Scientist: The target is a DUF3846 domain-containing protein from Bacillus cereus.

Target sequence: MKNYIRVVLVEAGNPEIKIIEKWEHTLDTVQQFVGGMIQPIRVNSSVTLWMNEEGKMQQLEPNFNLLNKEGVPVDTVVGNVIIAGTNSEGDDVSLTDEEIELLQERFINRHMFQL

Starting minibinder: MSEEEREEEEEELVFALKDFIMSLRIFFRLLLKDGKLPPESEEAIEMLKEAEKSDDPEEIIRKLIEVMEKLPKDYTSMRERMKELEEMLRQ

Every structure and outcome here is computed by a structural model, so the effects are plausible but have not been measured.

What happens with valine in place of the binder's Asp19?

Colleague: Asp19, in the first helix, lies against the target's Arg42 and forms a salt bridge with it. Predicted affinity falls sharply, and no reliable bound arrangement emerges. Losing the charge may contribute, as may valine's poor fit in helices. The starting design remains the baseline.

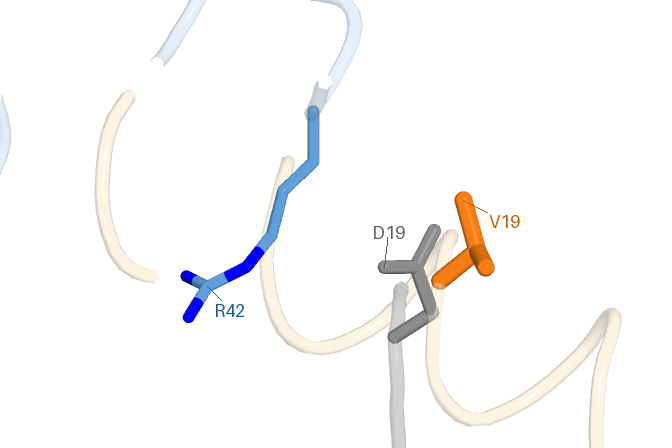
Valine in place of Asp19 near the target's Arg42, with the old side chain gray, the new one orange and target residues blue. Each close-up shows one of several predicted models, with close polar atoms joined by dashes; a bond that most other predictions lack is treated as absent in the text.

Scientist: And serine in place of Ile26?

Colleague: Ile26, on the same helix, rests against the target's Trp50, Thr86 and Gly90. This candidate comes out ahead in the prediction and becomes the baseline. Ser26 still touches Trp50 and hydrogen-bonds to the target's Arg42, as does the backbone of the binder's Met22, while Asp19 loses its salt bridge. A small polar side chain probably lets Arg42 settle against the helix.

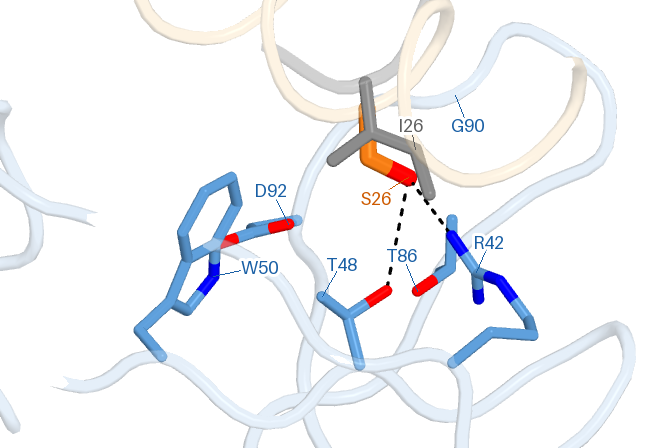
Serine in place of Ile26, with target residues including Arg42, Trp50, Thr86 and Gly90.

Scientist: What does methionine in place of Leu30 do?

Colleague: Leu30 contacts the target's Leu27 and Trp50. The candidate is expected to be a stronger binder, so the baseline now carries Ser26 and Met30. Methionine keeps both contacts and also reaches the target's His25 and Ile38. Its long, flexible side chain seems to follow this largely hydrophobic surface better than branched leucine does.

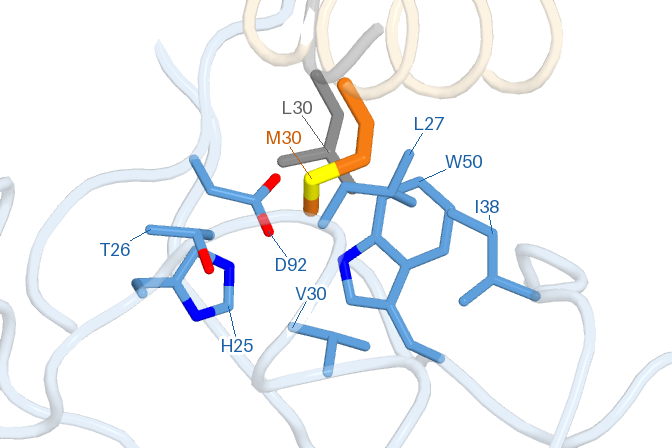
Methionine in place of Leu30, with target residues including His25, Leu27, Ile38 and Trp50.

Scientist: How about glutamine in place of Arg29?

Colleague: Arg29 lies over the target's Gly90 and pairs with its Asp91. The mutation gives a much poorer predicted binder and is dropped. Gln29 still touches Gly90 and hydrogen-bonds to the backbone of the target's Glu89, but the salt bridge is gone, as are the bonds from the binder's Met22 and Ser26 to Arg42. This acidic stretch probably needs a positive partner here.

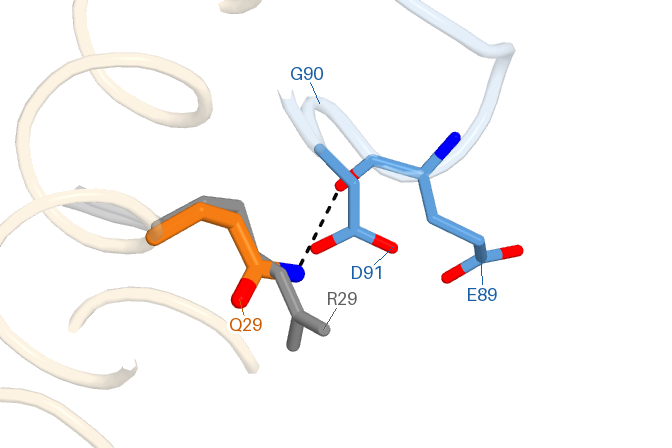
Glutamine in place of Arg29, beside the target's Glu89, Gly90 and Asp91.

Scientist: What about glutamine in place of Met78?

Colleague: Met78, in the binder's fourth helix, sits against the target's Pro40. Predicted affinity falls, and methionine stays. Glutamine only grazes Pro40, and the hydrogen bonds to the target's Arg42 are again lost. A polar amide is likely a poor match for the nonpolar proline ring.

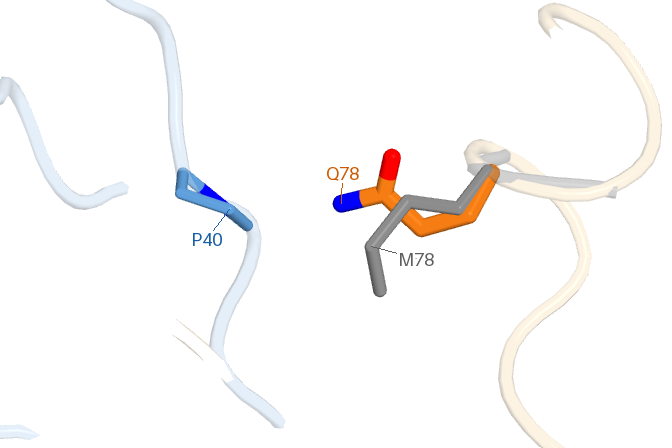
Glutamine in place of Met78, near the target's Pro40.

Scientist: And arginine in place of Ser77, next door?

Colleague: Ser77 touches the target's Gln39 and hydrogen-bonds to its Glu53 through both side chain and backbone. This candidate comes out behind the baseline in the prediction. Arginine keeps the backbone bond and gains a salt bridge with the target's Asp75, but loses the side-chain bond and approaches the target's positive Lys56. Those costs may outweigh the new pairing.

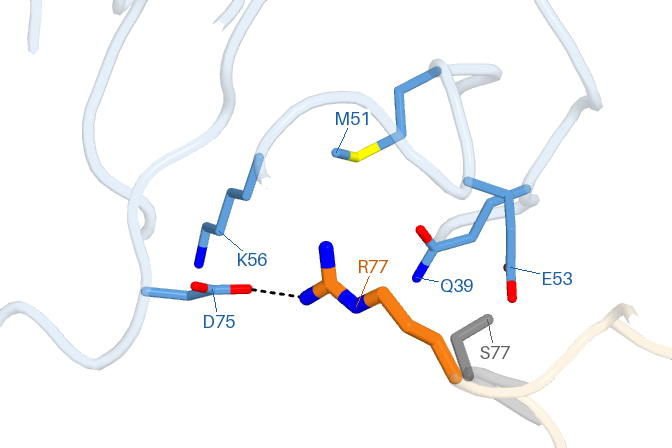
Arginine in place of Ser77, with target residues including Gln39, Glu53, Lys56 and Asp75.

Scientist: How does leucine in place of Arg25 fare?

Colleague: Arg25 hydrogen-bonds to the backbone of the target's Ser88. Predicted affinity is essentially unchanged, and the baseline stands. Leucine just brushes the target's Glu89 and Gly90. The hydrogen bonds to the target's Arg42 disappear, but the binder's Asp19 regains its salt bridge and Met22 reaches Ser88, so losses and gains may cancel.

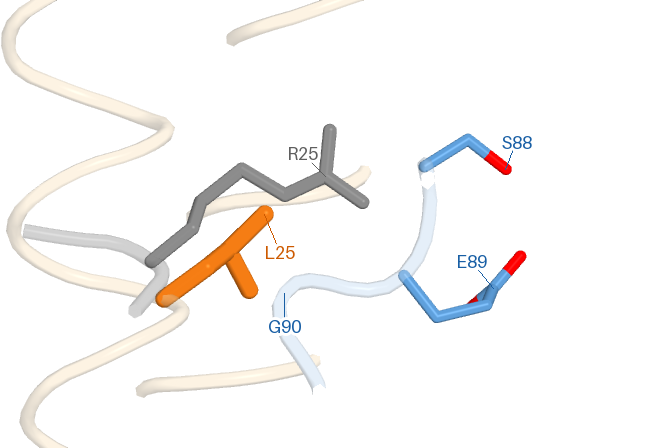
Leucine in place of Arg25, beside the target's Ser88, Glu89 and Gly90.

Scientist: What follows from phenylalanine in place of Met30?

Colleague: Met30 nestles among the target's His25, Leu27, Ile38 and Trp50. The candidate is expected to be a weaker binder, so Met30 is kept. The ring touches all of these plus the target's Thr26 and Val30, yet the binder's Met22 and Ser26 lose their bonds to Arg42. A bulky, rigid ring may shift the helix, so broader contact need not mean a better fit.

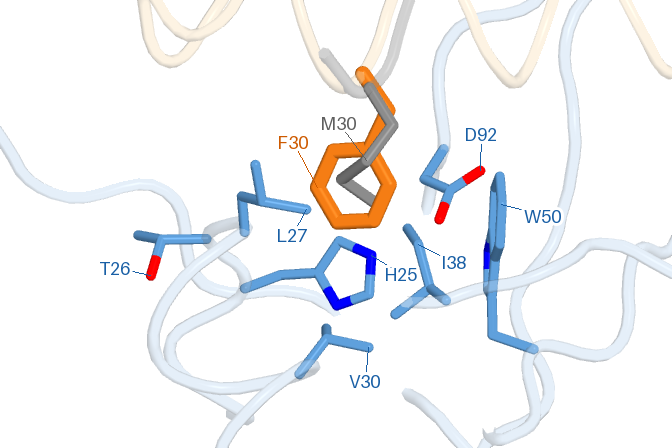
Phenylalanine in place of Met30, with target residues including His25, Thr26, Leu27, Val30, Ile38 and Trp50.

Scientist: And glutamine in place of Ser26?

Colleague: Ser26 hydrogen-bonds to the target's Arg42 and touches its Trp50. In the prediction this candidate comes out far behind, and serine stays. Gln26 gives up both partners, bonding instead to the target's Thr48 and Thr86, and the binder's Phe27 loses contact with the target's Pro40. Glutamine is polar too, but probably too long for this space.

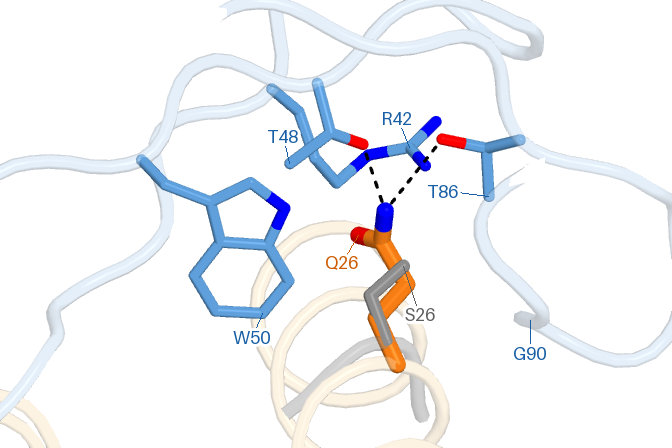
Glutamine in place of Ser26, with the target's Arg42, Thr48, Trp50, Thr86 and Gly90.

Scientist: What about threonine in place of Ser26?

Colleague: Against the same serine, with its Arg42 and Trp50 contacts, threonine comes out about level in the prediction, so the baseline is unchanged. It lies against the target's Thr48 and Trp50, although the hydrogen bonds to Arg42 lapse. That suggests small size matters more here than any particular bond.

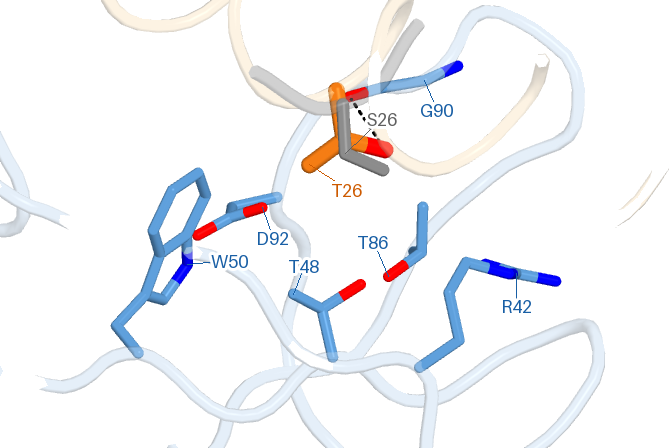
Threonine in place of Ser26, with target residues including Arg42, Thr48 and Trp50.

Scientist: What happens with serine in place of Met30?

Colleague: Met30 spans the target's His25, Leu27, Ile38 and Trp50. Predicted affinity drops steeply, and the mutation is discarded. The model finds no dependable placement for the binder, so new contacts cannot be described. Serine is presumably too short and polar to cover the patch that leucine, methionine and phenylalanine all reach.

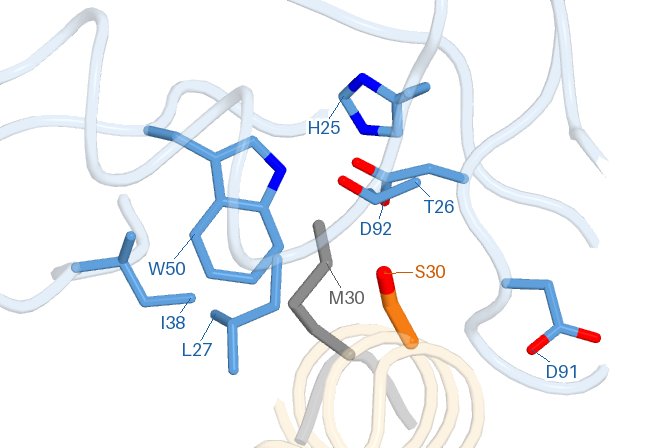
Serine in place of Met30, overlaid on the baseline's pose, with target residues including His25, Leu27, Ile38 and Trp50.

Scientist: And glycine in place of Ser77?

Colleague: Ser77 contacts the target's Gln39 and bonds to its Glu53. The result is a poorer predicted binder, so serine remains. Glycine retains only the backbone bond, and the binder's neighboring Thr76 loses its own side-chain bond to Glu53. Both glycine and arginine remove the hydroxyl, which suggests that it helps hold this glutamate.

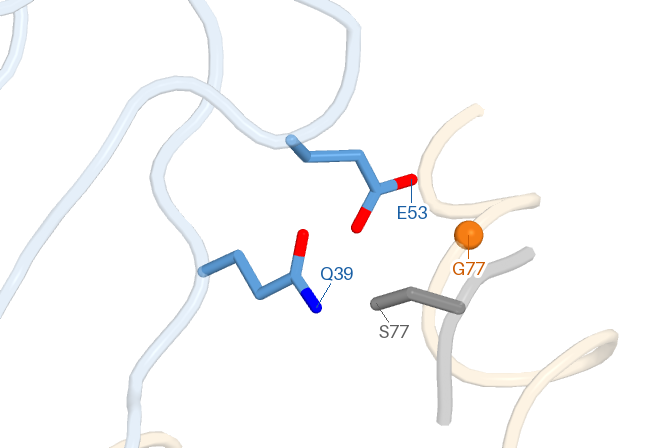
Glycine in place of Ser77, beside the target's Gln39 and Glu53.

Scientist: How does isoleucine in place of Met78 compare?

Colleague: Met78 leans on the target's Pro40. With isoleucine the design is expected to be a weaker binder, and the baseline holds. Ile78 makes only glancing contact with the target's Pro40 and Glu53. Taken with glutamine, this suggests that the position needs both nonpolar character and methionine's reach.

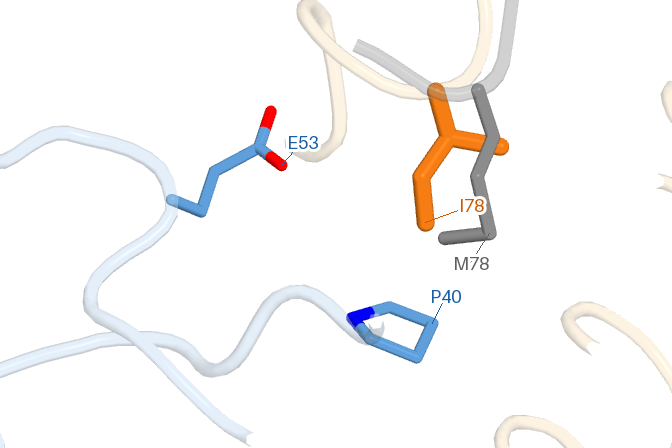
Isoleucine in place of Met78, near the target's Pro40 and Glu53.

Scientist: What does histidine in place of Leu31 do?

Colleague: Leu31 touches the target's Leu27. Predicted affinity rises sharply, and this candidate becomes the baseline. His31 keeps that contact and meets the target's Ile38, which the binder's Phe27 and Met30 now leave. Elsewhere, the binder's Arg25 gains a salt bridge with the target's Glu89, and Ser77 a hydrogen bond to its Gln39. The flat ring may seat the helix better, though the contacts don't fully explain so large a gain.

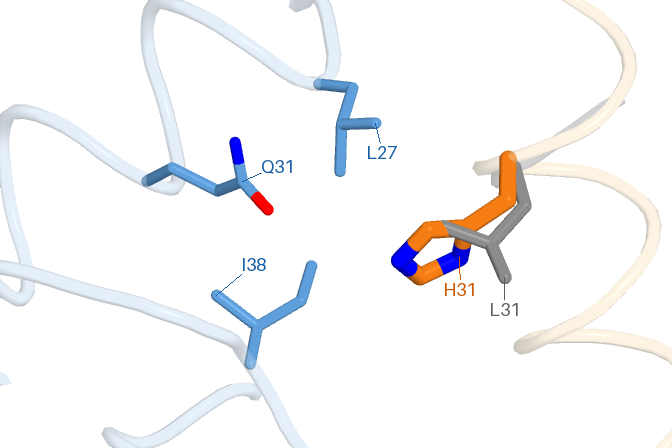
Histidine in place of Leu31, with the target's Leu27, Gln31 and Ile38.

Scientist: And proline in place of Asp19?

Colleague: In this baseline Asp19 touches the target's Arg42 without a salt bridge. The candidate is a far poorer predicted binder, so aspartate stays. Proline still touches Arg42, but the binder's Arg25 loses its pairing with the target's Glu89. Like valine, proline removes a negative charge near Arg42 and suits a helix poorly, and either effect could be responsible.

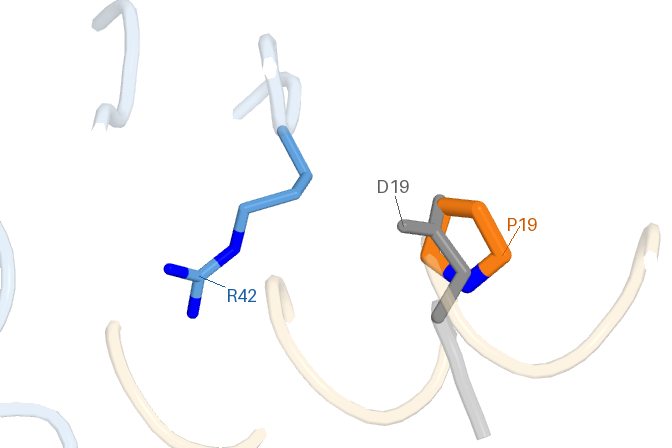
Proline in place of Asp19, next to the target's Arg42.

Scientist: What about isoleucine in place of Met47?

Colleague: Met47, in the binder's second helix, has no consistent contact with the target. Predicted affinity stays about the same, and the mutation is not carried forward. Isoleucine makes no lasting contact either, so this hydrophobic swap probably leaves the interface alone.

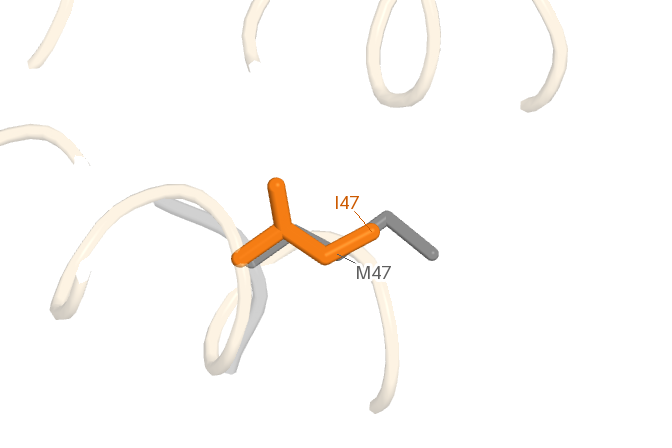
Isoleucine in place of Met47, with no target residue close enough to be drawn.

Scientist: Which design is best overall?

Colleague: The one with serine in place of Ile26, methionine in place of Leu30 and histidine in place of Leu31. It is expected to be a much stronger binder than the starting design, and its interface is modelled with confidence.

Final sequence: MSEEEREEEEEELVFALKDFIMSLRSFFRMHLKDGKLPPESEEAIEMLKEAEKSDDPEEIIRKLIEVMEKLPKDYTSMRERMKELEEMLRQ

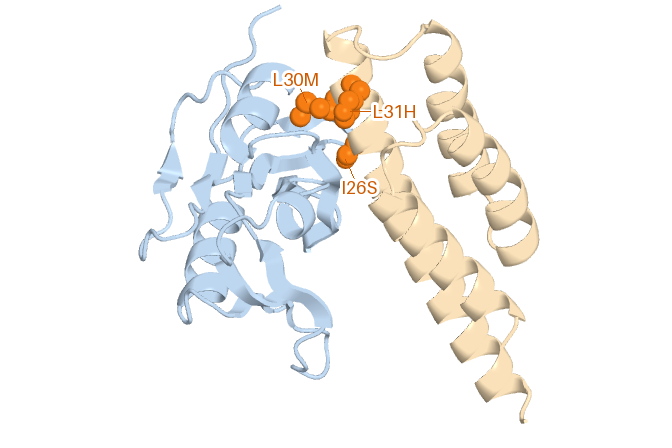
The whole final complex, with the target pale blue, the binder pale orange and side chains that differ from the start as orange spheres.

Scientist: So what does this target want from a binder?

Colleague: The predictions favor a first helix fitted closely to the target's Leu27, Ile38 and Trp50, with flexible, hydrophobic methionine at binder position 30, histidine at 31 and small serine or threonine at 26. On either side, they favor Asp19 near the target's Arg42 and Arg29 paired with its Asp91. At the fourth helix, they favor the hydroxyl of Ser77 for the target's Glu53 and the long nonpolar side chain of Met78 for its Pro40. Binder positions 25 and 47 each tolerate the substitution tried.

The predictions argue against larger side chains at 26, a bulky ring or small polar residue at 30, valine or proline at 19, losing the charge at 29, arginine or glycine at 77, and polar or short, branched residues at 78.